The target is a pyridoxamine 5'-phosphate oxidase N-terminal domain-containing protein from Chloroflexota, and the binder is a nanobody. The site spans several strands, their neighboring loops and helices bearing both greasy and basic side chains.

Target sequence: MEITASQRSFLSKVHFAVVSTIASDGMPHQTVMWYMLDGDKLLLSTPNGSLKHKHLKRDDRISVCVEKGYAYVTLTGRVTLNEQPTSARADYDRLGKRYRGTFNPFMILGFMLRGLTSRLKRRLSGAPEPKADTNRMQDMLSRERVTLHMQIEKVHSNSLD

Starting nanobody: QVQLVESGGGLVQAGGSLRLSCAASGFTFSTASVAWYRQAPGKEREWVAAITSSGSTLRYADSVKGRFTISRDNAKNTVYLQMNSLKPEDTAVYYCNVLDEFDFGDWDNYWGQGTQVTVSA

A model of the two together, with the target as the first chain:
């Protein structure tokens, strides 16, 4: 799978991605995520034990849309989870530096509060998945986040120029 | 199992003070931004105050600026909301929740019972 030069240029800019995973009832679960193009893969991160983490452990399919007005890139593929604490930390430090290098913390907090996702107060149509009750992990503090290594299988874009 | 527990609410006269606590179980706040929200009867849930993971950046809703102070103690895995000069309009159930920068909104499916604050005239 090859990403075109215009697609790479668009994805290399600091945008926000809408990311979908498959819930246990087959419905898409969507949130806004930070992303980073890393070679021919996407790098993302979600908290350990999040809905996306649980969904991807069961079904590794993922869909991503990055847009700016009428310009967009849509990507589909599969995720390899990085759950190793040291390696995951190296991943999300790089990802975080990208966004915090462009937006200061006050702006980021403001974006989240003013509601790029203000409608998130109501759940989308899916119910939360049942959780496994035996999750007494001794290293939970060292495993606060997992990273997603998305292998891109299909790319579509429009209006990138 | 990730769980957030709000406490510290109660009945107080106008002009009084309360301190709310938000404690996390099953994860730590040390890498997460946290916000306090409130919901009055018949109204939409609204954010009140927010604090970054480091505690270096704070935001307040206009209706509470100068009266409320958000803080965190990462060693105790707890975030606080100090509410001073309380008004009857502050009467609501108060909730806390995580603001995750990397995956915004993934916590939107998890709300605790909250803690009731009632301010009498």

Residues are numbered sequentially along each chain, not by an antibody scheme. Every structure here is computed, and every verdict on binding comes from a prediction about the interface rather than a measurement. Each mutant is made from, and compared with, the working design, meaning the best so far.

What happens when the binder's Asp100 goes to Tyr and Phe102 to Val, both in CDR3?

Result: a predicted loss, with a different pose. Asp100 gives up its salt bridge to target Arg145, and the tyrosine hydrogen-bonds to target Arg100 instead. Phe102 sits among the target's Trp34, Tyr92, Leu95 and Gly96, pairing backbones with Trp34. Valine, probably too short for that pocket, ends up by target Tyr92 and Met140.

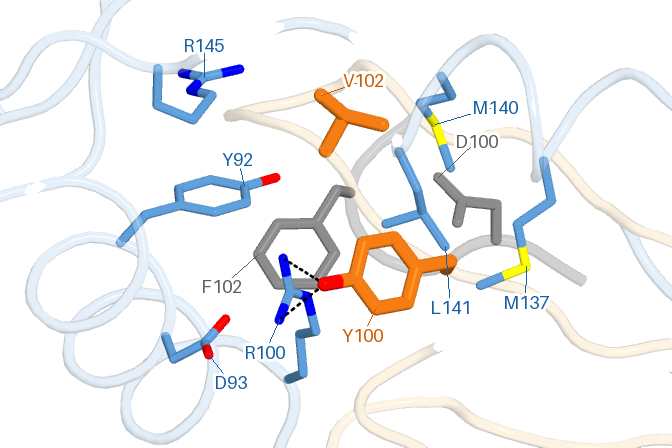
Asp100 to Tyr and Phe102 to Val near target Tyr92, Arg100, Met140 and Arg145, with old side chains gray, new ones orange and target residues blue. The close-ups each come from a single predicted structure, whose polar contacts are dashed; the text follows the consensus of the predictions, so the two can differ.

Further along CDR3, what about Trp107 to Ile and Asn109 to Ile?

Result: the predicted effect is strongly negative. Trp107 only grazes target Pro47, and Asn109 brushes target His29, Leu51 and Arg123. Neither isoleucine makes lasting contact, and the pose shifts. Such light contacts hardly explain the loss; the original residues may help shape the loop.

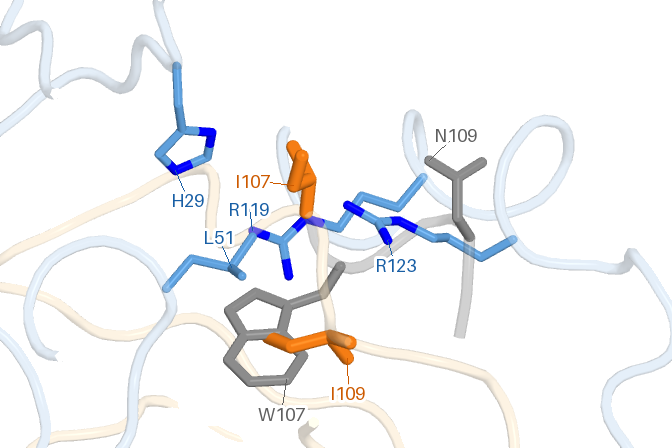
Trp107 to Ile and Asn109 to Ile near target His29, Leu51 and Arg123, with the old binder superposed on the new pose.

Suppose CDR3 takes Asp100 to His and Asp103 to Arg?

Result: this is predicted to weaken binding greatly. The mutant cannot be placed reliably, so only the old contacts guide us. Asp100 pairs with target Arg145, while Asp103 pairs with target Lys52 and hydrogen-bonds to target Thr31 and Thr46. Removing both acids and adding a long cation plausibly clashes with this basic patch.

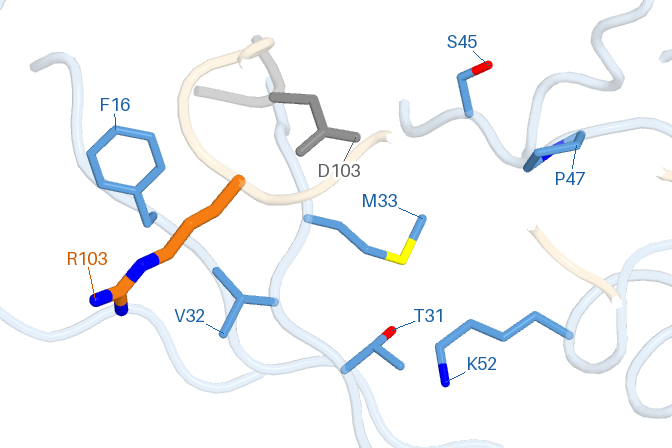
Asp103 to Arg beside target Thr31, Met33 and Lys52.

How does the binder fare with Arg59 to Gly in CDR2 and Tyr110 to His in CDR3?

Result: a large predicted loss, and no dependable pose. Arg59 hydrogen-bonds to the backbone of target Phe106 and lies along target Leu109, Gly110 and Leu113. Glycine can replace none of this, which may outweigh ending the repulsion from target Arg114. Tyr110 only skims the target, but its share is unknown.

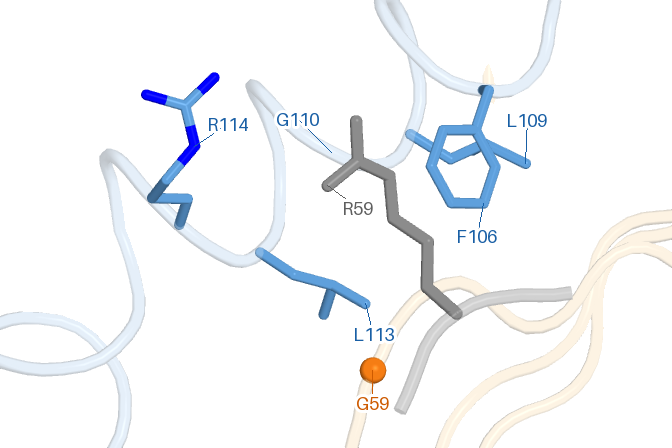
Arg59 to Gly with target Phe106, Leu109, Leu113 and Arg114.

What follows from Thr31 to Lys in CDR1 and Glu101 to Pro in CDR3?

Result: predicted binding weakens sharply, and the placement is uncertain. The binder's Thr31 has no steady partner. Glu101, however, forms a salt bridge with target Arg100 and a backbone hydrogen bond with target Trp34. Proline lacks both the charge and a backbone NH, making it the likelier cause.

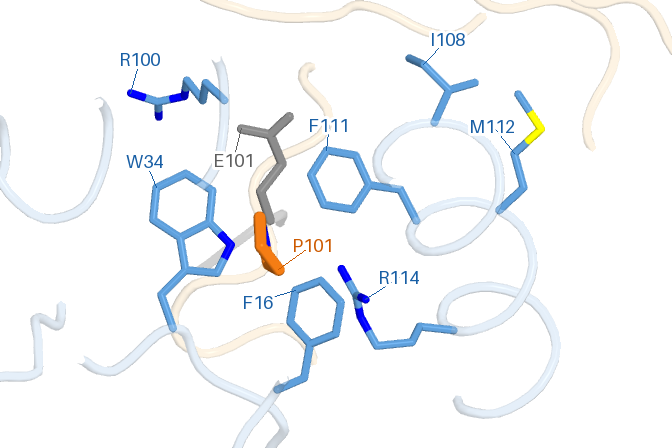
Glu101 to Pro among target Trp34, Arg100, Ile108 and Met112.

And if CDR3 receives Asp103 to Leu and Trp107 to Gly?

Result: the predicted effect is heavily negative, with no trustworthy pose. Leucine is close to aspartate in shape, but its side chain cannot hydrogen-bond to the target's Thr31 and Thr46. Glycine removes the ring beside target Pro47 and may also loosen the loop.

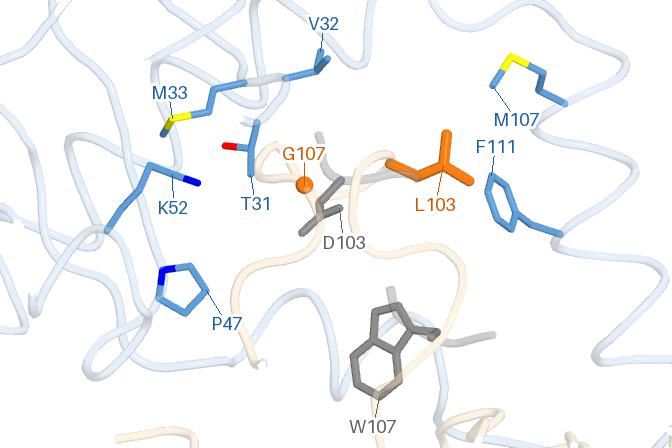
Asp103 to Leu and Trp107 to Gly near target Thr31, Met33, Pro47 and Lys52.

What do Thr31 to Ser in CDR1 and Phe102 to Asn in CDR3 do?

Result: they are predicted to weaken binding substantially. Ser31 gains a hydrogen bond to target Arg143. Asn102 keeps the backbone pairing with target Trp34 and hydrogen-bonds to target Arg145, but no longer reaches target Leu95 or Gly96. The binder's Leu99 also leaves target Leu113. New polar bonds seem a poor exchange for a well-filled pocket.

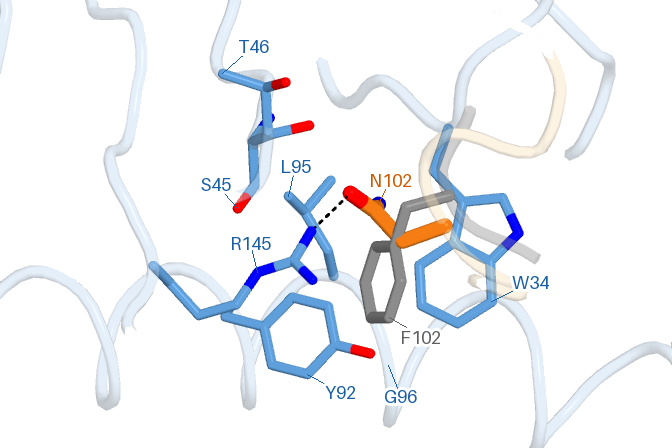
Phe102 to Asn among target Trp34, Tyr92, Leu95 and Arg145.

Where do Leu99 to Thr and Asn109 to Ser, both in CDR3, leave us?

Result: with a large predicted loss and an unresolved pose. Leu99 rests against Met112 and Leu113 on a target helix, a greasy surface that the shorter, more polar threonine would probably cover less well. Asn109 contributes little direct contact, though its mutation may matter too.

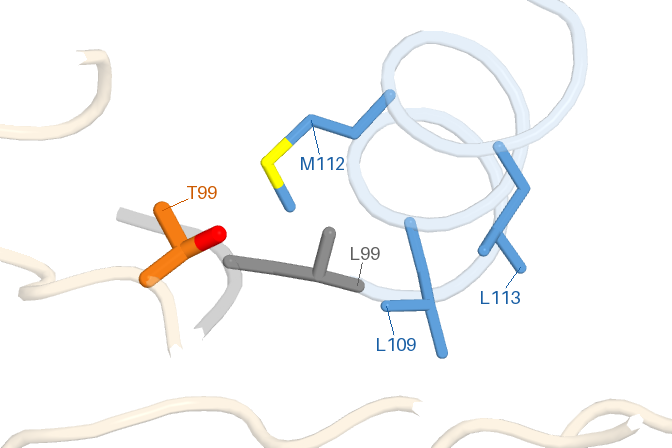
Leu99 to Thr near target Leu109, Met112 and Leu113, with the mutant overlaid on the earlier pose.

What comes of Thr52 to Lys in CDR2 with Asn109 to Asp in CDR3?

Result: the predicted effect is again strongly negative, and no reliable pose emerges. Both original residues are peripheral, with Thr52 just reaching target Leu109. A charge beside that leucine could be costly, but the contacts do not settle the cause.

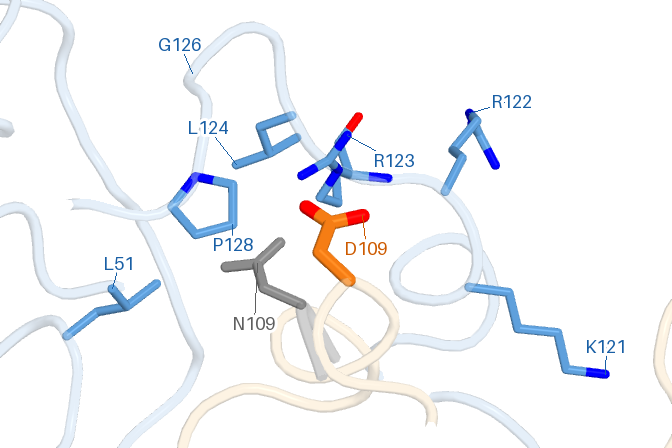
Asn109 to Asp near target Leu51, Arg122 and Arg123, with the mutant overlaid on the earlier pose.

How about Asp103 to Tyr and Phe104 to Trp, neighbors in CDR3?

Result: a steep predicted loss, with the binder's position left in doubt. Asp103 fits against target Met33 and Thr46, while Phe104 pairs backbones with target Val32 and touches target Met112. Enlarging both may crowd the loop where it meets the target's strand.

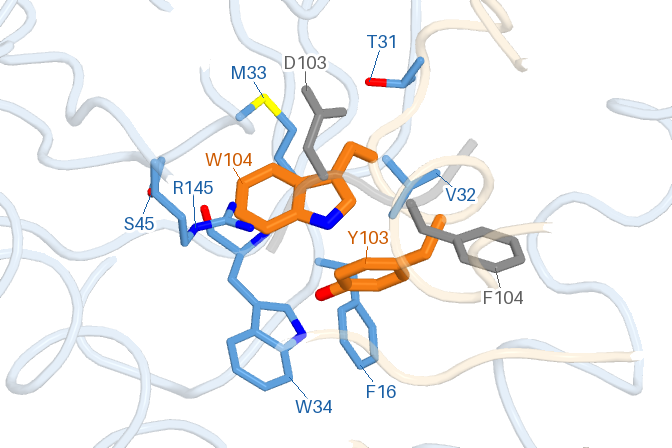
Asp103 to Tyr and Phe104 to Trp by target Thr31, Val32 and Met33, with the mutant overlaid on the earlier pose.

What is the effect of Ile51 to Glu in CDR2 and Asp100 to Gln in CDR3?

Result: binding is predicted to be much weaker, and the pose is unreliable. Glutamine stays polar but cannot keep the salt bridge with target Arg145. Ile51 hardly meets target Leu109; it usually points into a nanobody's core, where glutamate could disturb the fold.

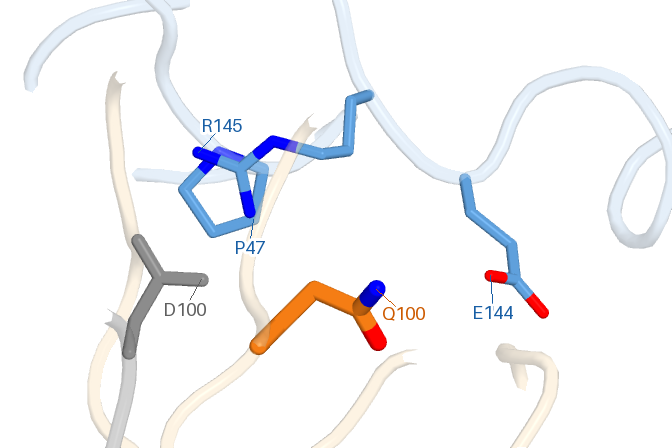
Asp100 to Gln beside target Pro47, Glu144 and Arg145, with the mutant overlaid on the earlier pose.

What if Leu99 goes to Gly and Gly105 to His within CDR3?

Result: a large predicted loss, without a credible placement. Like threonine before it, glycine takes away hydrophobic bulk facing target Met112 and Leu113. Gly105 is in faint contact with target Thr31, and a histidine there might hinder the loop's turn.

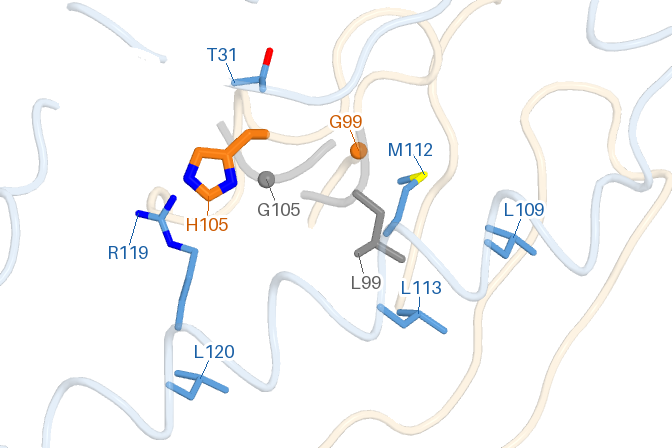
Leu99 to Gly and Gly105 to His near target Thr31, Met112 and Leu113.

What do we get from Thr57 to Val in CDR2 and Asp106 to Ala in CDR3?

Result: a predicted gain, and this mutant becomes the working design. Valine keeps threonine's contacts with target Pro105 and Phe106, offering those nonpolar rings a methyl in place of a hydroxyl. Asp106 hydrogen-bonds to target His29 and Ser50 and pairs with target Lys52; alanine instead leans on target Pro47.

The pose shifts, so that binder Arg59 no longer sits close to target Arg114 and binder Asp103 also lets go of Lys52. Salt bridges to that lysine thus appear dispensable, though neither mutation can be credited alone.

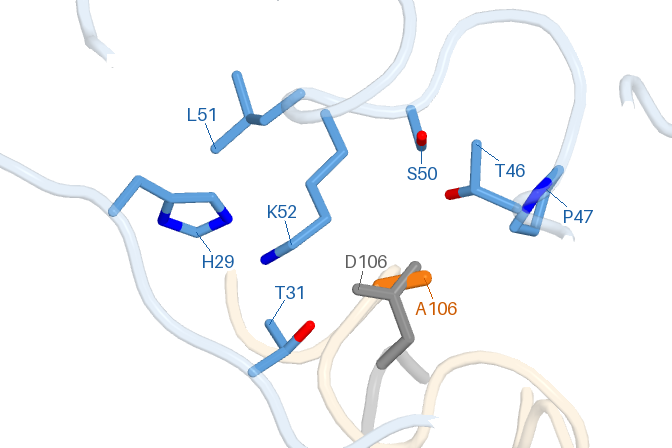
Asp106 to Ala with target His29, Pro47, Ser50 and Lys52.

How do Phe27 to Arg in CDR1 and Phe104 to Leu in CDR3 compare?

Result: the predicted effect is positive, and both are carried forward. Phe27 has no steady contact, whereas arginine reaches target Pro47 and Ser50. Leu104 keeps the backbone pairing with target Val32 but gives up the ring's contacts with target Phe16, Trp34 and Met112.

As the pose shifts, binder Thr31 gains a hydrogen bond to target Arg145, and framework Asn77 meets target Met137 and Met140. This wider footprint may explain the gain.

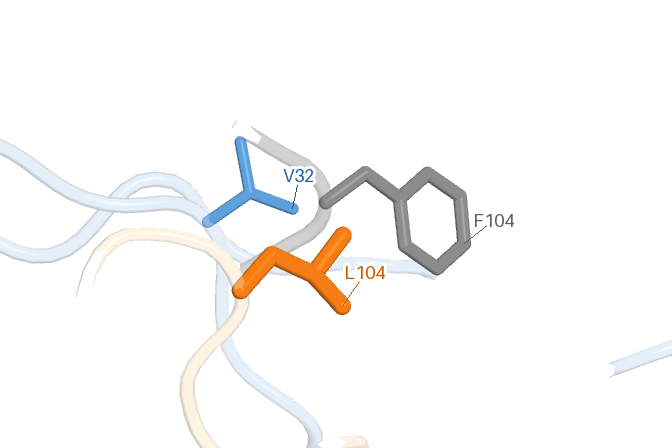
Phe104 to Leu beside target Val32, with the old binder superposed on the new pose.

What happens with Phe102 to Tyr and Leu104 to His in CDR3?

Result: they are predicted to weaken binding severely, leaving no firm pose. Tyrosine adds a hydroxyl that the pocket by target Leu95 and Gly96 may not accommodate. Histidine puts a polar ring against the nonpolar target Val32. Either could be responsible.

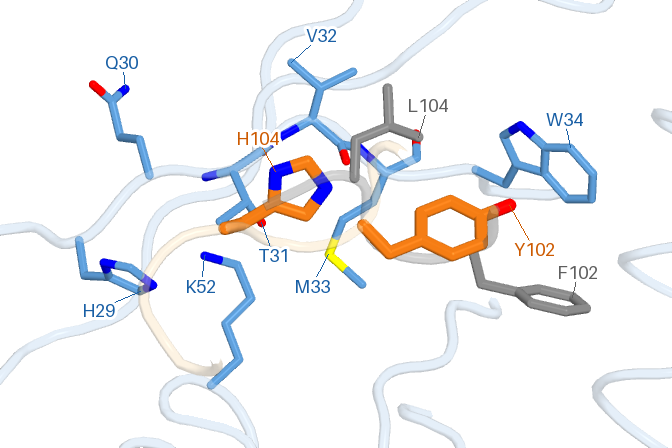
Phe102 to Tyr and Leu104 to His near target Val32, Met33 and Trp34, with the mutant overlaid on the earlier pose.

Suppose Arg27 returns to Phe in CDR1 while Glu101 goes to Asp in CDR3?

Result: a large predicted loss. Phe27 leaves target Pro47 and Ser50, the pose shifts, and the binder's Thr28, Ser30 and Thr31 lose target Glu144. Asp101 retains the bonds to target Trp34 and Arg100 but, one carbon shorter, misses target Ile108 and Met112. Reach may matter here as well as charge.

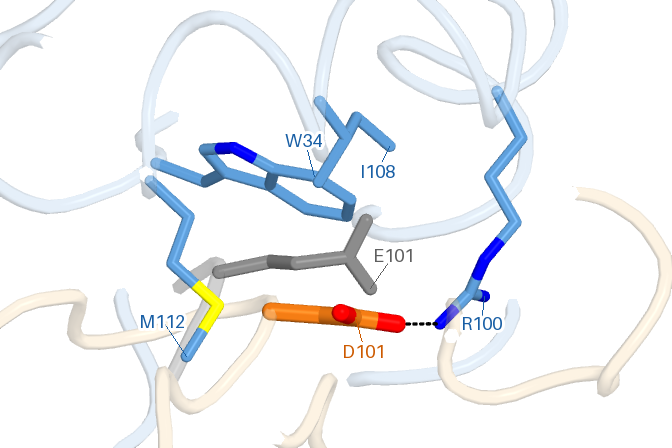
Glu101 to Asp with target Trp34, Arg100, Ile108 and Met112.

And Phe102 to Glu together with Asn109 to Glu in CDR3?

Result: the predicted effect is negative. Glu102 preserves the backbone pairing with target Trp34 and hydrogen-bonds to target Ser45, but loses target Leu95, Gly96 and Arg145. Glu109 stays marginal. The pose shifts, and framework Asn77 and Trp111 lose target Met137 and Arg119, respectively. Once more, the pocket seems less well filled.

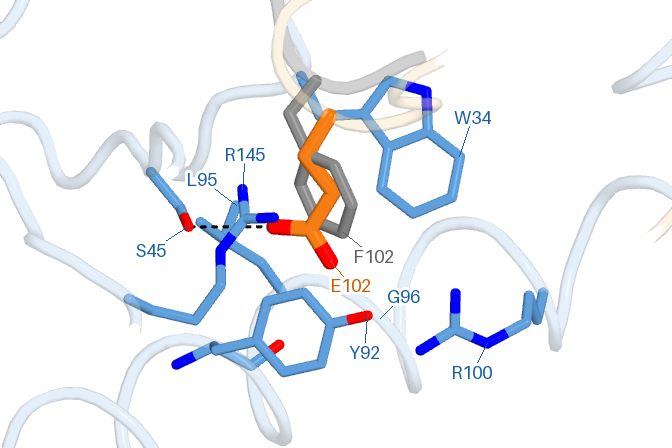
Phe102 to Glu among target Trp34, Ser45, Tyr92, Leu95 and Arg145.

The best design overall carries Phe27 to Arg, Thr57 to Val, Phe104 to Leu and Asp106 to Ala. It shows a large predicted gain over the start, with a moderately confident interface.

Final nanobody: QVQLVESGGGLVQAGGSLRLSCAASGRTFSTASVAWYRQAPGKEREWVAAITSSGSVLRYADSVKGRFTISRDNAKNTVYLQMNSLKPEDTAVYYCNVLDEFDLGAWDNYWGQGTQVTVSA

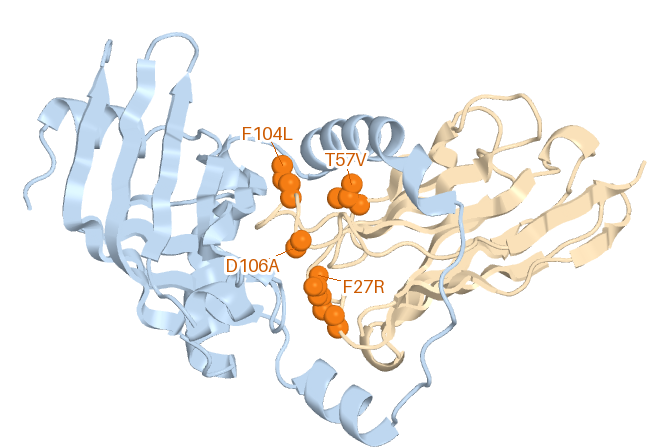
The whole final complex, target pale blue and binder pale orange, with side chains that differ from the start as orange spheres.

What does this target want from a binder? Because the mutations come in pairs, preferences at single positions remain inferences. The predictions favor a CDR3 that pairs backbones with target Val32 and Trp34 and sets Phe102 in the pocket by target Tyr92, Leu95 and Gly96. Around that ring they favor acids: Asp100 for target Arg145, the longer Glu101 for target Arg100, and compact Asp103 for target Thr31 and Thr46.

They also favor nonpolar cover for the target's surface from Pro105 to Leu113, supplied by the binder's Trp47, Val57, Leu99 and the long stem of Arg59. Leu104 and a small Ala106 suit the modelled loop, while Arg27 accompanies a broader CDR1 contact. The predictions argue against removing the acids at binder positions 100, 101 and 103, replacing Phe102, shrinking Leu99 or Arg59, and assuming that lightly contacting residues such as Trp107 and Asn109 are free to change.